Editing a nanobody against a bacterial FlgD/Vpr Ig-like domain

The target is a bacterial FlgD/Vpr Ig-like domain-containing protein, shown here possibly as a single domain: MKNSILSGPLNQKKQIPKKYALYQNYPNPFNPTTVIRYDLPFAGRVDLEIYNILGQRVKTLVSAYQSAGRKSVVWDGKNDAGNLVSSGIYIYRMKTAKFRKCLKLVVLK

The starting binder is a nanobody, numbered sequentially like the target: QVQLQESGGGLVQAGGSLRLSCAVSGSGYRVLESGWYRQAPGKQREFVASITNNGITNYRDSVKGRFTISRDNAKNTVYLQMNSLKPEDTAVYYCNADAIDLRDLTDLDYYWGQGTQVTVSS

Every structure and outcome here is computed, and none comes from an experiment.

Is the interaction with the target likely to be reinforced by Tyr110→Glu, in the binder's CDR3 loop? Yes, likely reinforced. Tyrosine only rests against the target's Arg100, whereas glutamate keeps that contact and adds a salt bridge. The binder's Glu33 also picks up a bridge to target Arg57. Better charge pairing probably explains the gain. This design becomes the parent, the base for further edits until another beats it.

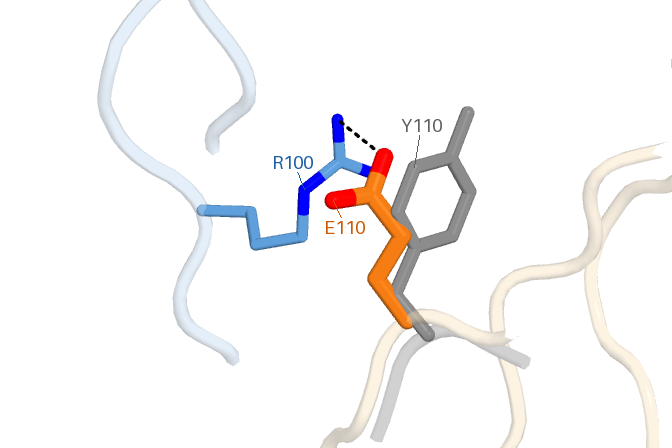
Tyr110→Glu beside target Arg100, with the old side chain in gray, the new one in orange and target residues in blue. Here and below, any dashes link polar atoms that lie close in one sampled model; some don't hold up in repeat predictions, and the text doesn't count them.

Does Thr106→Asp, in CDR3, hurt or help predicted binding? Neither. Threonine touches target Leu103, and aspartate adds contact with target Lys104, including a hydrogen bond to its backbone. However, the binder's Glu33 loses its bridge to target Arg57 and sits near the like-charged target Glu49, while binder Leu32 leaves target Gly55. Gains and losses may cancel, and the parent stays.

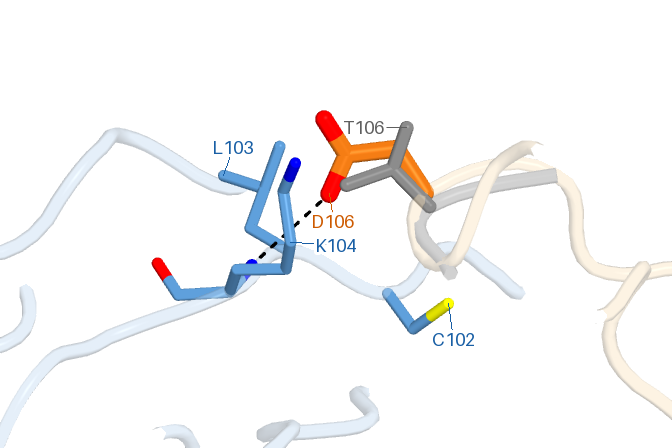
Thr106→Asp with target Cys102, Leu103 and Lys104.

Suppose Arg30→Trp in CDR1, Asn53→Gln in CDR2 and Leu108→Arg in CDR3 are introduced together. What happens to binding? It probably weakens greatly, and no reliable complex emerges. In the parent, Arg30 and Asn53 lie against the target loop around Gly55, and Leu108 nestles among target Arg93, Arg100, Lys101 and Cys102. Another arginine in that positive patch could be repelled, though any of the edits may be responsible.

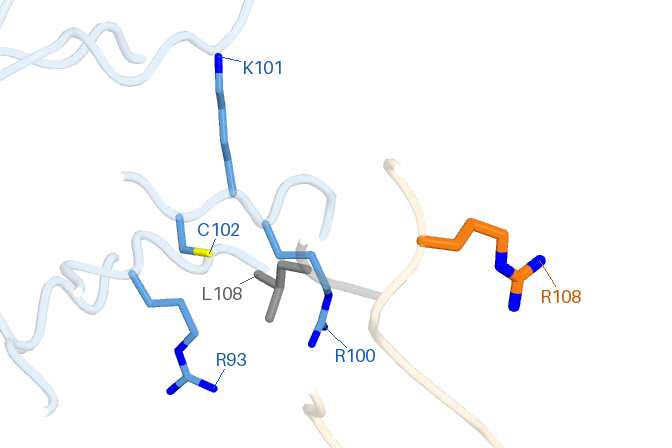
Leu108→Arg, overlaid on the parent's pose, with target Arg93, Arg100, Lys101 and Cys102.

Which direction does predicted affinity move with Asp98→Glu, in CDR3? Downward. Aspartate forms salt bridges with target Arg93 and Arg100. Glutamate retains them and reaches target Lys95 too, so the contacts do not explain the decline. The longer, more flexible side chain may fit less comfortably, and aspartate is kept.

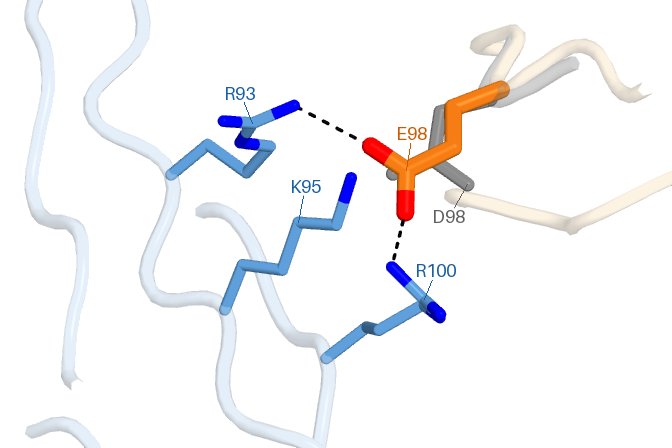
Asp98→Glu among target Arg93, Lys95 and Arg100.

Are Asn53→Gly in CDR2 and Ile100→Val and Thr106→Asn in CDR3 likely to strengthen the interaction? Yes, a stronger one is predicted. Where Asn53 leans on target Gly55, glycine makes a backbone-to-backbone hydrogen bond, perhaps because having no side chain permits a closer approach. Valine keeps isoleucine's contact with target Ile91, and Asn106 still touches target Leu103 while bonding to the backbone of target Lys104. Binder Leu32 shifts from target Gly55 to Ile91, binder Thr52 gains target Tyr51, and binder Glu33 lets go of target Arg57. No edit can be credited alone, and all three enter the new parent.

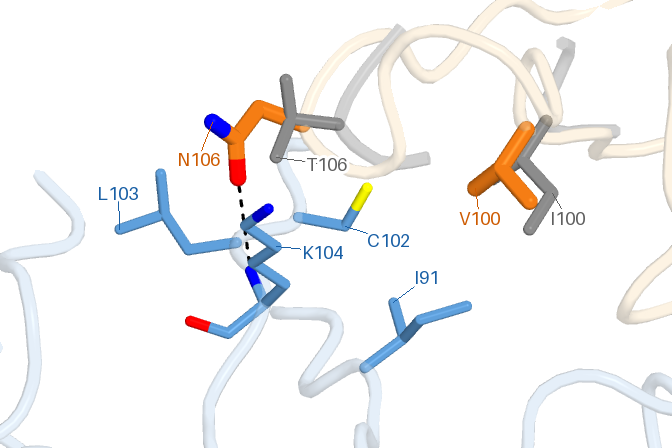
Thr106→Asn and Ile100→Val with target Ile91, Cys102, Leu103 and Lys104.

Is Leu32→His, in CDR1, expected to hurt or help binding? It hurts badly, leaving the binder without a trustworthy placement. Leucine sits against Tyr51 and Ile91 on the target's strands. That hydrophobic patch probably suits a greasy side chain far better than a polar ring, so the parent stands.

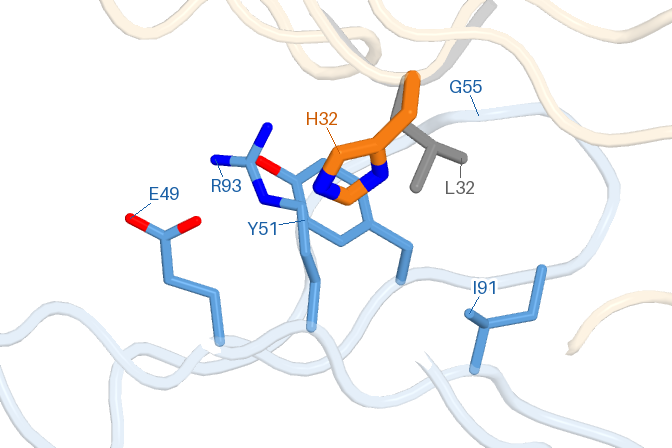
Leu32→His, superimposed on the parent's pose, with target Glu49, Tyr51, Gly55, Ile91 and Arg93.

What becomes of binding if CDR2 receives Thr52→Ser, Gly53→Ala and Ile56→Val? It probably falls a long way. Serine holds no steady contact where threonine meets target Tyr51 and Arg57. Alanine touches target Gly55 but lacks glycine's hydrogen bond, while valine still meets target Arg57. Binder Leu32 and Val100 both lose target Ile91, and binder Leu105 loses target Lys104. Together these small edits seem to loosen the fit well beyond CDR2, and they are dropped.

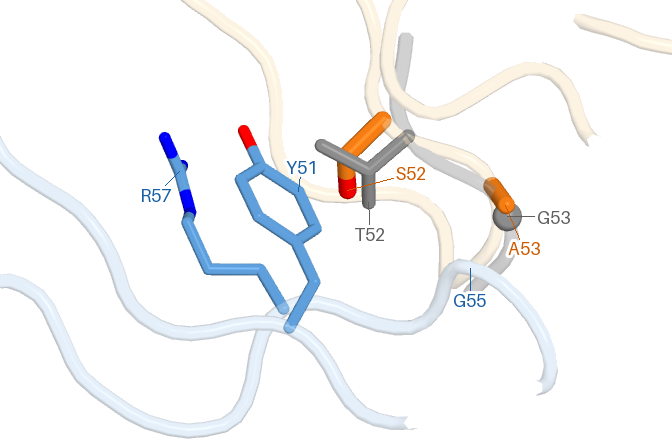
Gly53→Ala and Thr52→Ser with target Tyr51, Gly55 and Arg57.

Which way does computed affinity go with Glu33→Tyr in CDR1 and Asp98→Gln and Leu108→Thr in CDR3? Steeply downward, with no dependable pose. In the parent, Glu33 pairs with target Arg93 and Lys95, and Asp98 with target Arg93 and Arg100. Neutral replacements cannot form those salt bridges, and threonine offers less packing surface than Leu108. Lost charge is a plausible cause, though untested alone here, and the parent is retained.

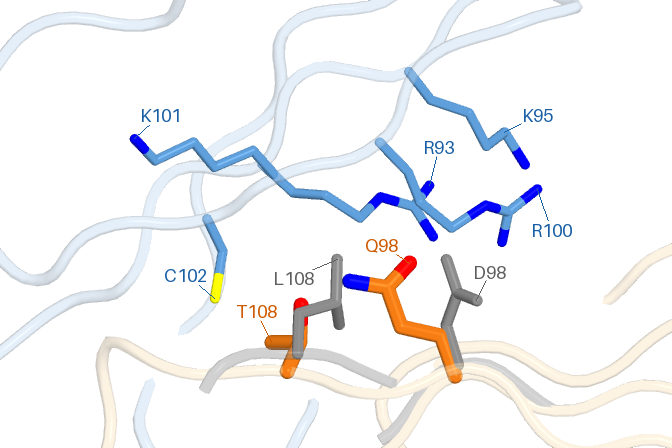
Leu108→Thr and Asp98→Gln, placed on the parent's pose, with target Arg93, Lys95, Arg100, Lys101 and Cys102.

Is the interaction likely to be reinforced by Val31→Ile in CDR1 with Asn54→Tyr and Ile56→Leu in CDR2? No, likely undermined severely, and the complex cannot be modelled with confidence. Val31 only grazes target Gly55, Ile56 rests on target Arg57, and Asn54 touches target Gln56 while bonding to the Arg57 backbone. A bulky tyrosine might forfeit that bond, but the effects cannot be separated. The set is discarded.

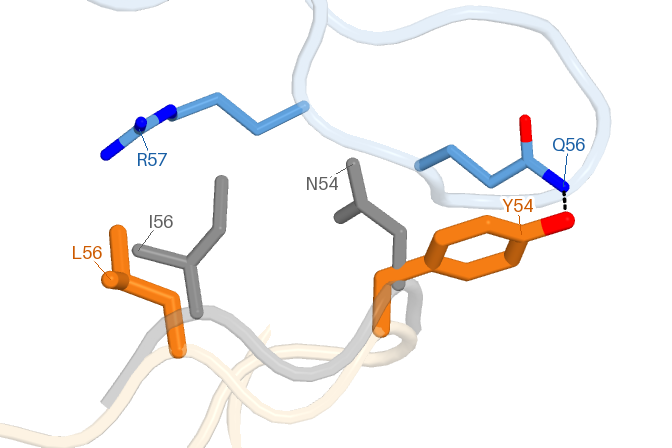
Asn54→Tyr and Ile56→Leu beside target Gln56 and Arg57.

Does Asn106→Met, in CDR3, help or hurt in the prediction? It hurts. Methionine lies against target Leu103 and Lys104 but gives up asparagine's hydrogen bond to the Lys104 backbone, and binder Val100 loses target Ile91. Since aspartate made that bond without an overall gain, the lost packing may matter as well. Asparagine stays.

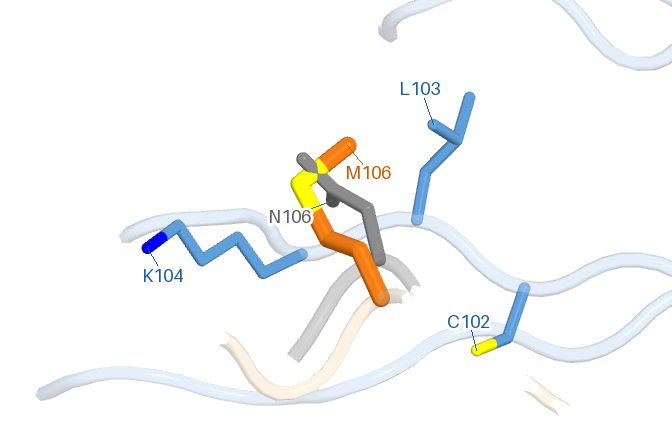
Asn106→Met with target Cys102, Leu103 and Lys104.

Suppose the binder takes Glu33→Arg in CDR1 with Gly53→Ser and Ile56→Ala in CDR2. How does binding respond? It probably weakens drastically, and no credible docking remains. Arginine puts a positive charge where glutamate pairs with target Arg93 and Lys95. Serine might disturb the backbone bond to target Gly55, and alanine has little to lay against target Arg57. Any of these could contribute, and none is kept.

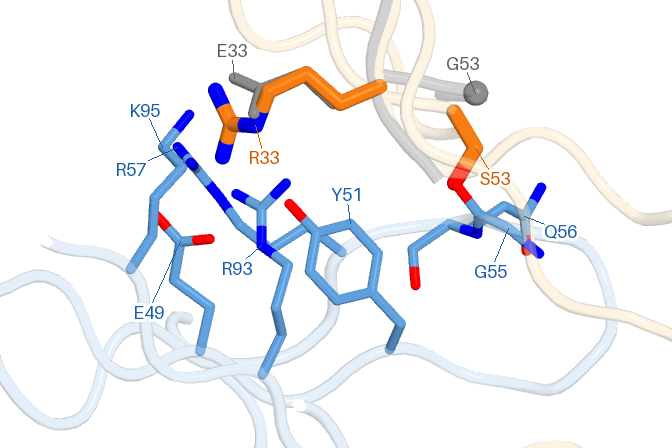
Glu33→Arg and Gly53→Ser, overlaid on the parent's pose, with target Glu49, Tyr51, Gly55, Gln56, Arg57, Arg93 and Lys95.

Where does predicted affinity move with Leu108→Phe, in CDR3? Downward. Like leucine, the ring meets target Arg93, Arg100, Lys101 and Cys102. Binder Tyr37 even gains a hydrogen bond to target Arg100, and binder Val100 reaches target Cys102. These contacts give no reason for the loss, though a rigid ring may suit the site less well. Leucine remains.

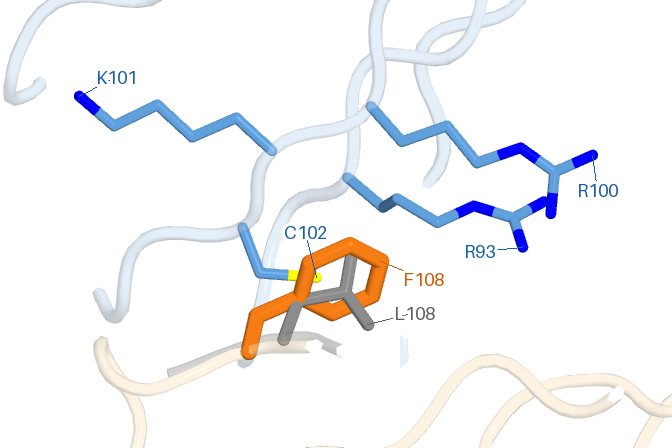
Leu108→Phe among target Arg93, Arg100, Lys101 and Cys102.

Are Arg30→Asp and Leu32→Ala in CDR1, with Ile56→Val in CDR2, likely to tighten the interaction? No, it is predicted to be much weaker, with no convincing pose. Arg30 runs along target Ile53, Leu54 and Gly55 and bonds to the Ile53 backbone, and a short acid is a poor substitute. Alanine would cover less of target Tyr51 and Ile91, and valine trims the side chain facing target Arg57. The blame cannot be divided, and the parent carries on.

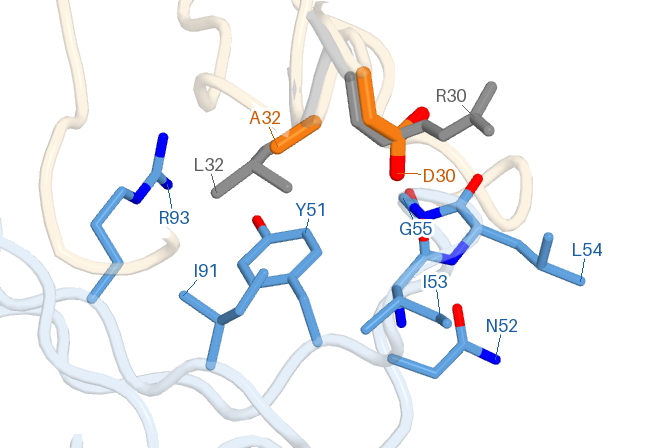
Leu32→Ala and Arg30→Asp, set on the parent's pose, with target Tyr51, Asn52, Ile53, Leu54, Gly55, Ile91 and Arg93.

Would Thr52→Tyr, in CDR2, hurt or help modelled binding? It hurts greatly. Tyrosine keeps threonine's contacts with target Tyr51 and Arg57 and adds a hydrogen bond to target Glu49. But binder Gly53 loses its bond to target Gly55, binder Leu32 slips from target Ile91 to Gly55, and binder Val100 also leaves Ile91. The large ring appears to displace its neighbors, so threonine is kept.

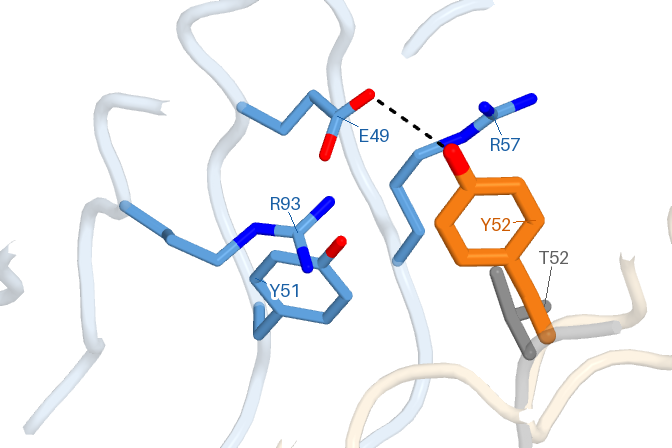
Thr52→Tyr with target Glu49, Tyr51, Arg57 and Arg93.

What happens to binding if Arg30→Glu, Ile56→Trp and Asp98→Glu go in, one in each CDR? It probably drops sharply, and the binder's position becomes uncertain. Glutamate cannot donate Arg30's hydrogen bond to the target Ile53 backbone, and tryptophan may crowd target Arg57. Asp98→Glu, facing target Arg93 and Arg100, was already unfavorable alone in an earlier step. The parent is unchanged.

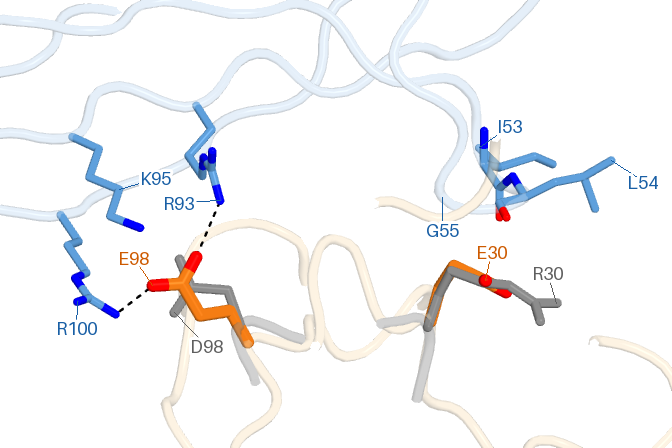
Asp98→Glu and Arg30→Glu with target Ile53, Leu54, Gly55, Arg93, Lys95 and Arg100.

In which direction does Glu33→His, in CDR1, shift expected affinity? Far downward. Glutamate's salt bridges to target Arg93 and Lys95 give way to a simple contact with Arg93. Binder Thr52 also loses target Tyr51, and binder Val100 loses target Ile91. This lone edit suggests that the negative charge anchors the surrounding interface, and glutamate stays.

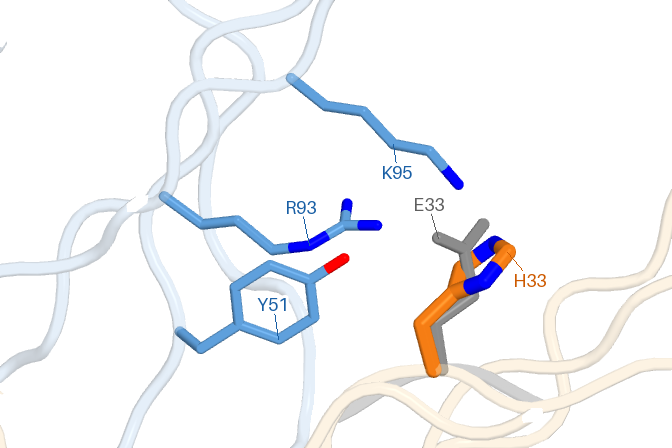
Glu33→His with target Tyr51, Arg93 and Lys95.

Is the interaction likely to be reinforced by Ile56→Met in CDR2 with Asp98→Ser and Asn106→Glu in CDR3? No, likely much weakened. Methionine still meets target Arg57, and Glu106 keeps the bond to the target Lys104 backbone. Ser98, however, trades salt bridges with target Arg93 and Arg100 for a hydrogen bond to Arg93. Binder Tyr37 bonds to target Arg100, but binder Val100 loses target Ile91. The missing bridges are a reasonable suspect, though not isolated, and the edits are set aside.

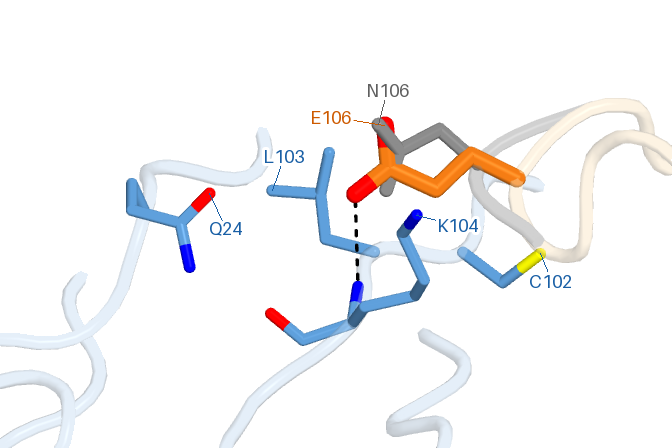
Asn106→Glu with target Gln24, Cys102, Leu103 and Lys104.

The best design overall carries Asn53→Gly, Ile100→Val, Thr106→Asn and Tyr110→Glu. It has a confidently modelled interface and is predicted to bind far better than the start.

Its sequence is: QVQLQESGGGLVQAGGSLRLSCAVSGSGYRVLESGWYRQAPGKQREFVASITGNGITNYRDSVKGRFTISRDNAKNTVYLQMNSLKPEDTAVYYCNADAVDLRDLNDLDEYWGQGTQVTVSS

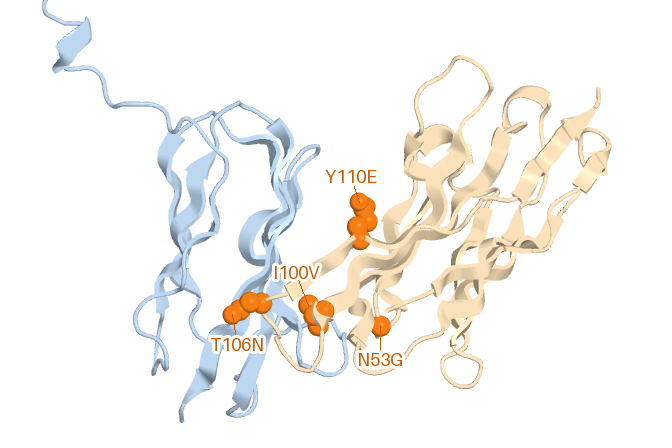
The whole final complex, with the target in pale blue, the binder in pale orange and side chains that differ from the start as orange spheres.

Against this target, the predictions favor acids facing the positive patch of Arg93, Lys95 and Arg100, supplied by binder Glu33, the short Asp98 and Glu110. They also favor moderately sized hydrophobic side chains: binder Leu32 on target Tyr51 and Ile91, binder Val100 on the same Ile91, and binder Leu108 beside target Cys102. Along the target loop from Ile53 to Arg57, the favored design uses a compact Thr52, Ile56 for packing, and Arg30, Gly53 and Asn54 to bond to the target's backbone. Binder Asn106 does likewise at target Lys104. Support for binder positions 30, 53, 54, 56 and 100 rests on contacts and combined edits only.

The predictions disfavor removing the acids, putting histidine at binder position 32, lengthening Asp98, and placing aromatic rings at binder positions 52 or 108. Added contacts do not guarantee a better design, especially when packing on target Ile91 is lost in exchange.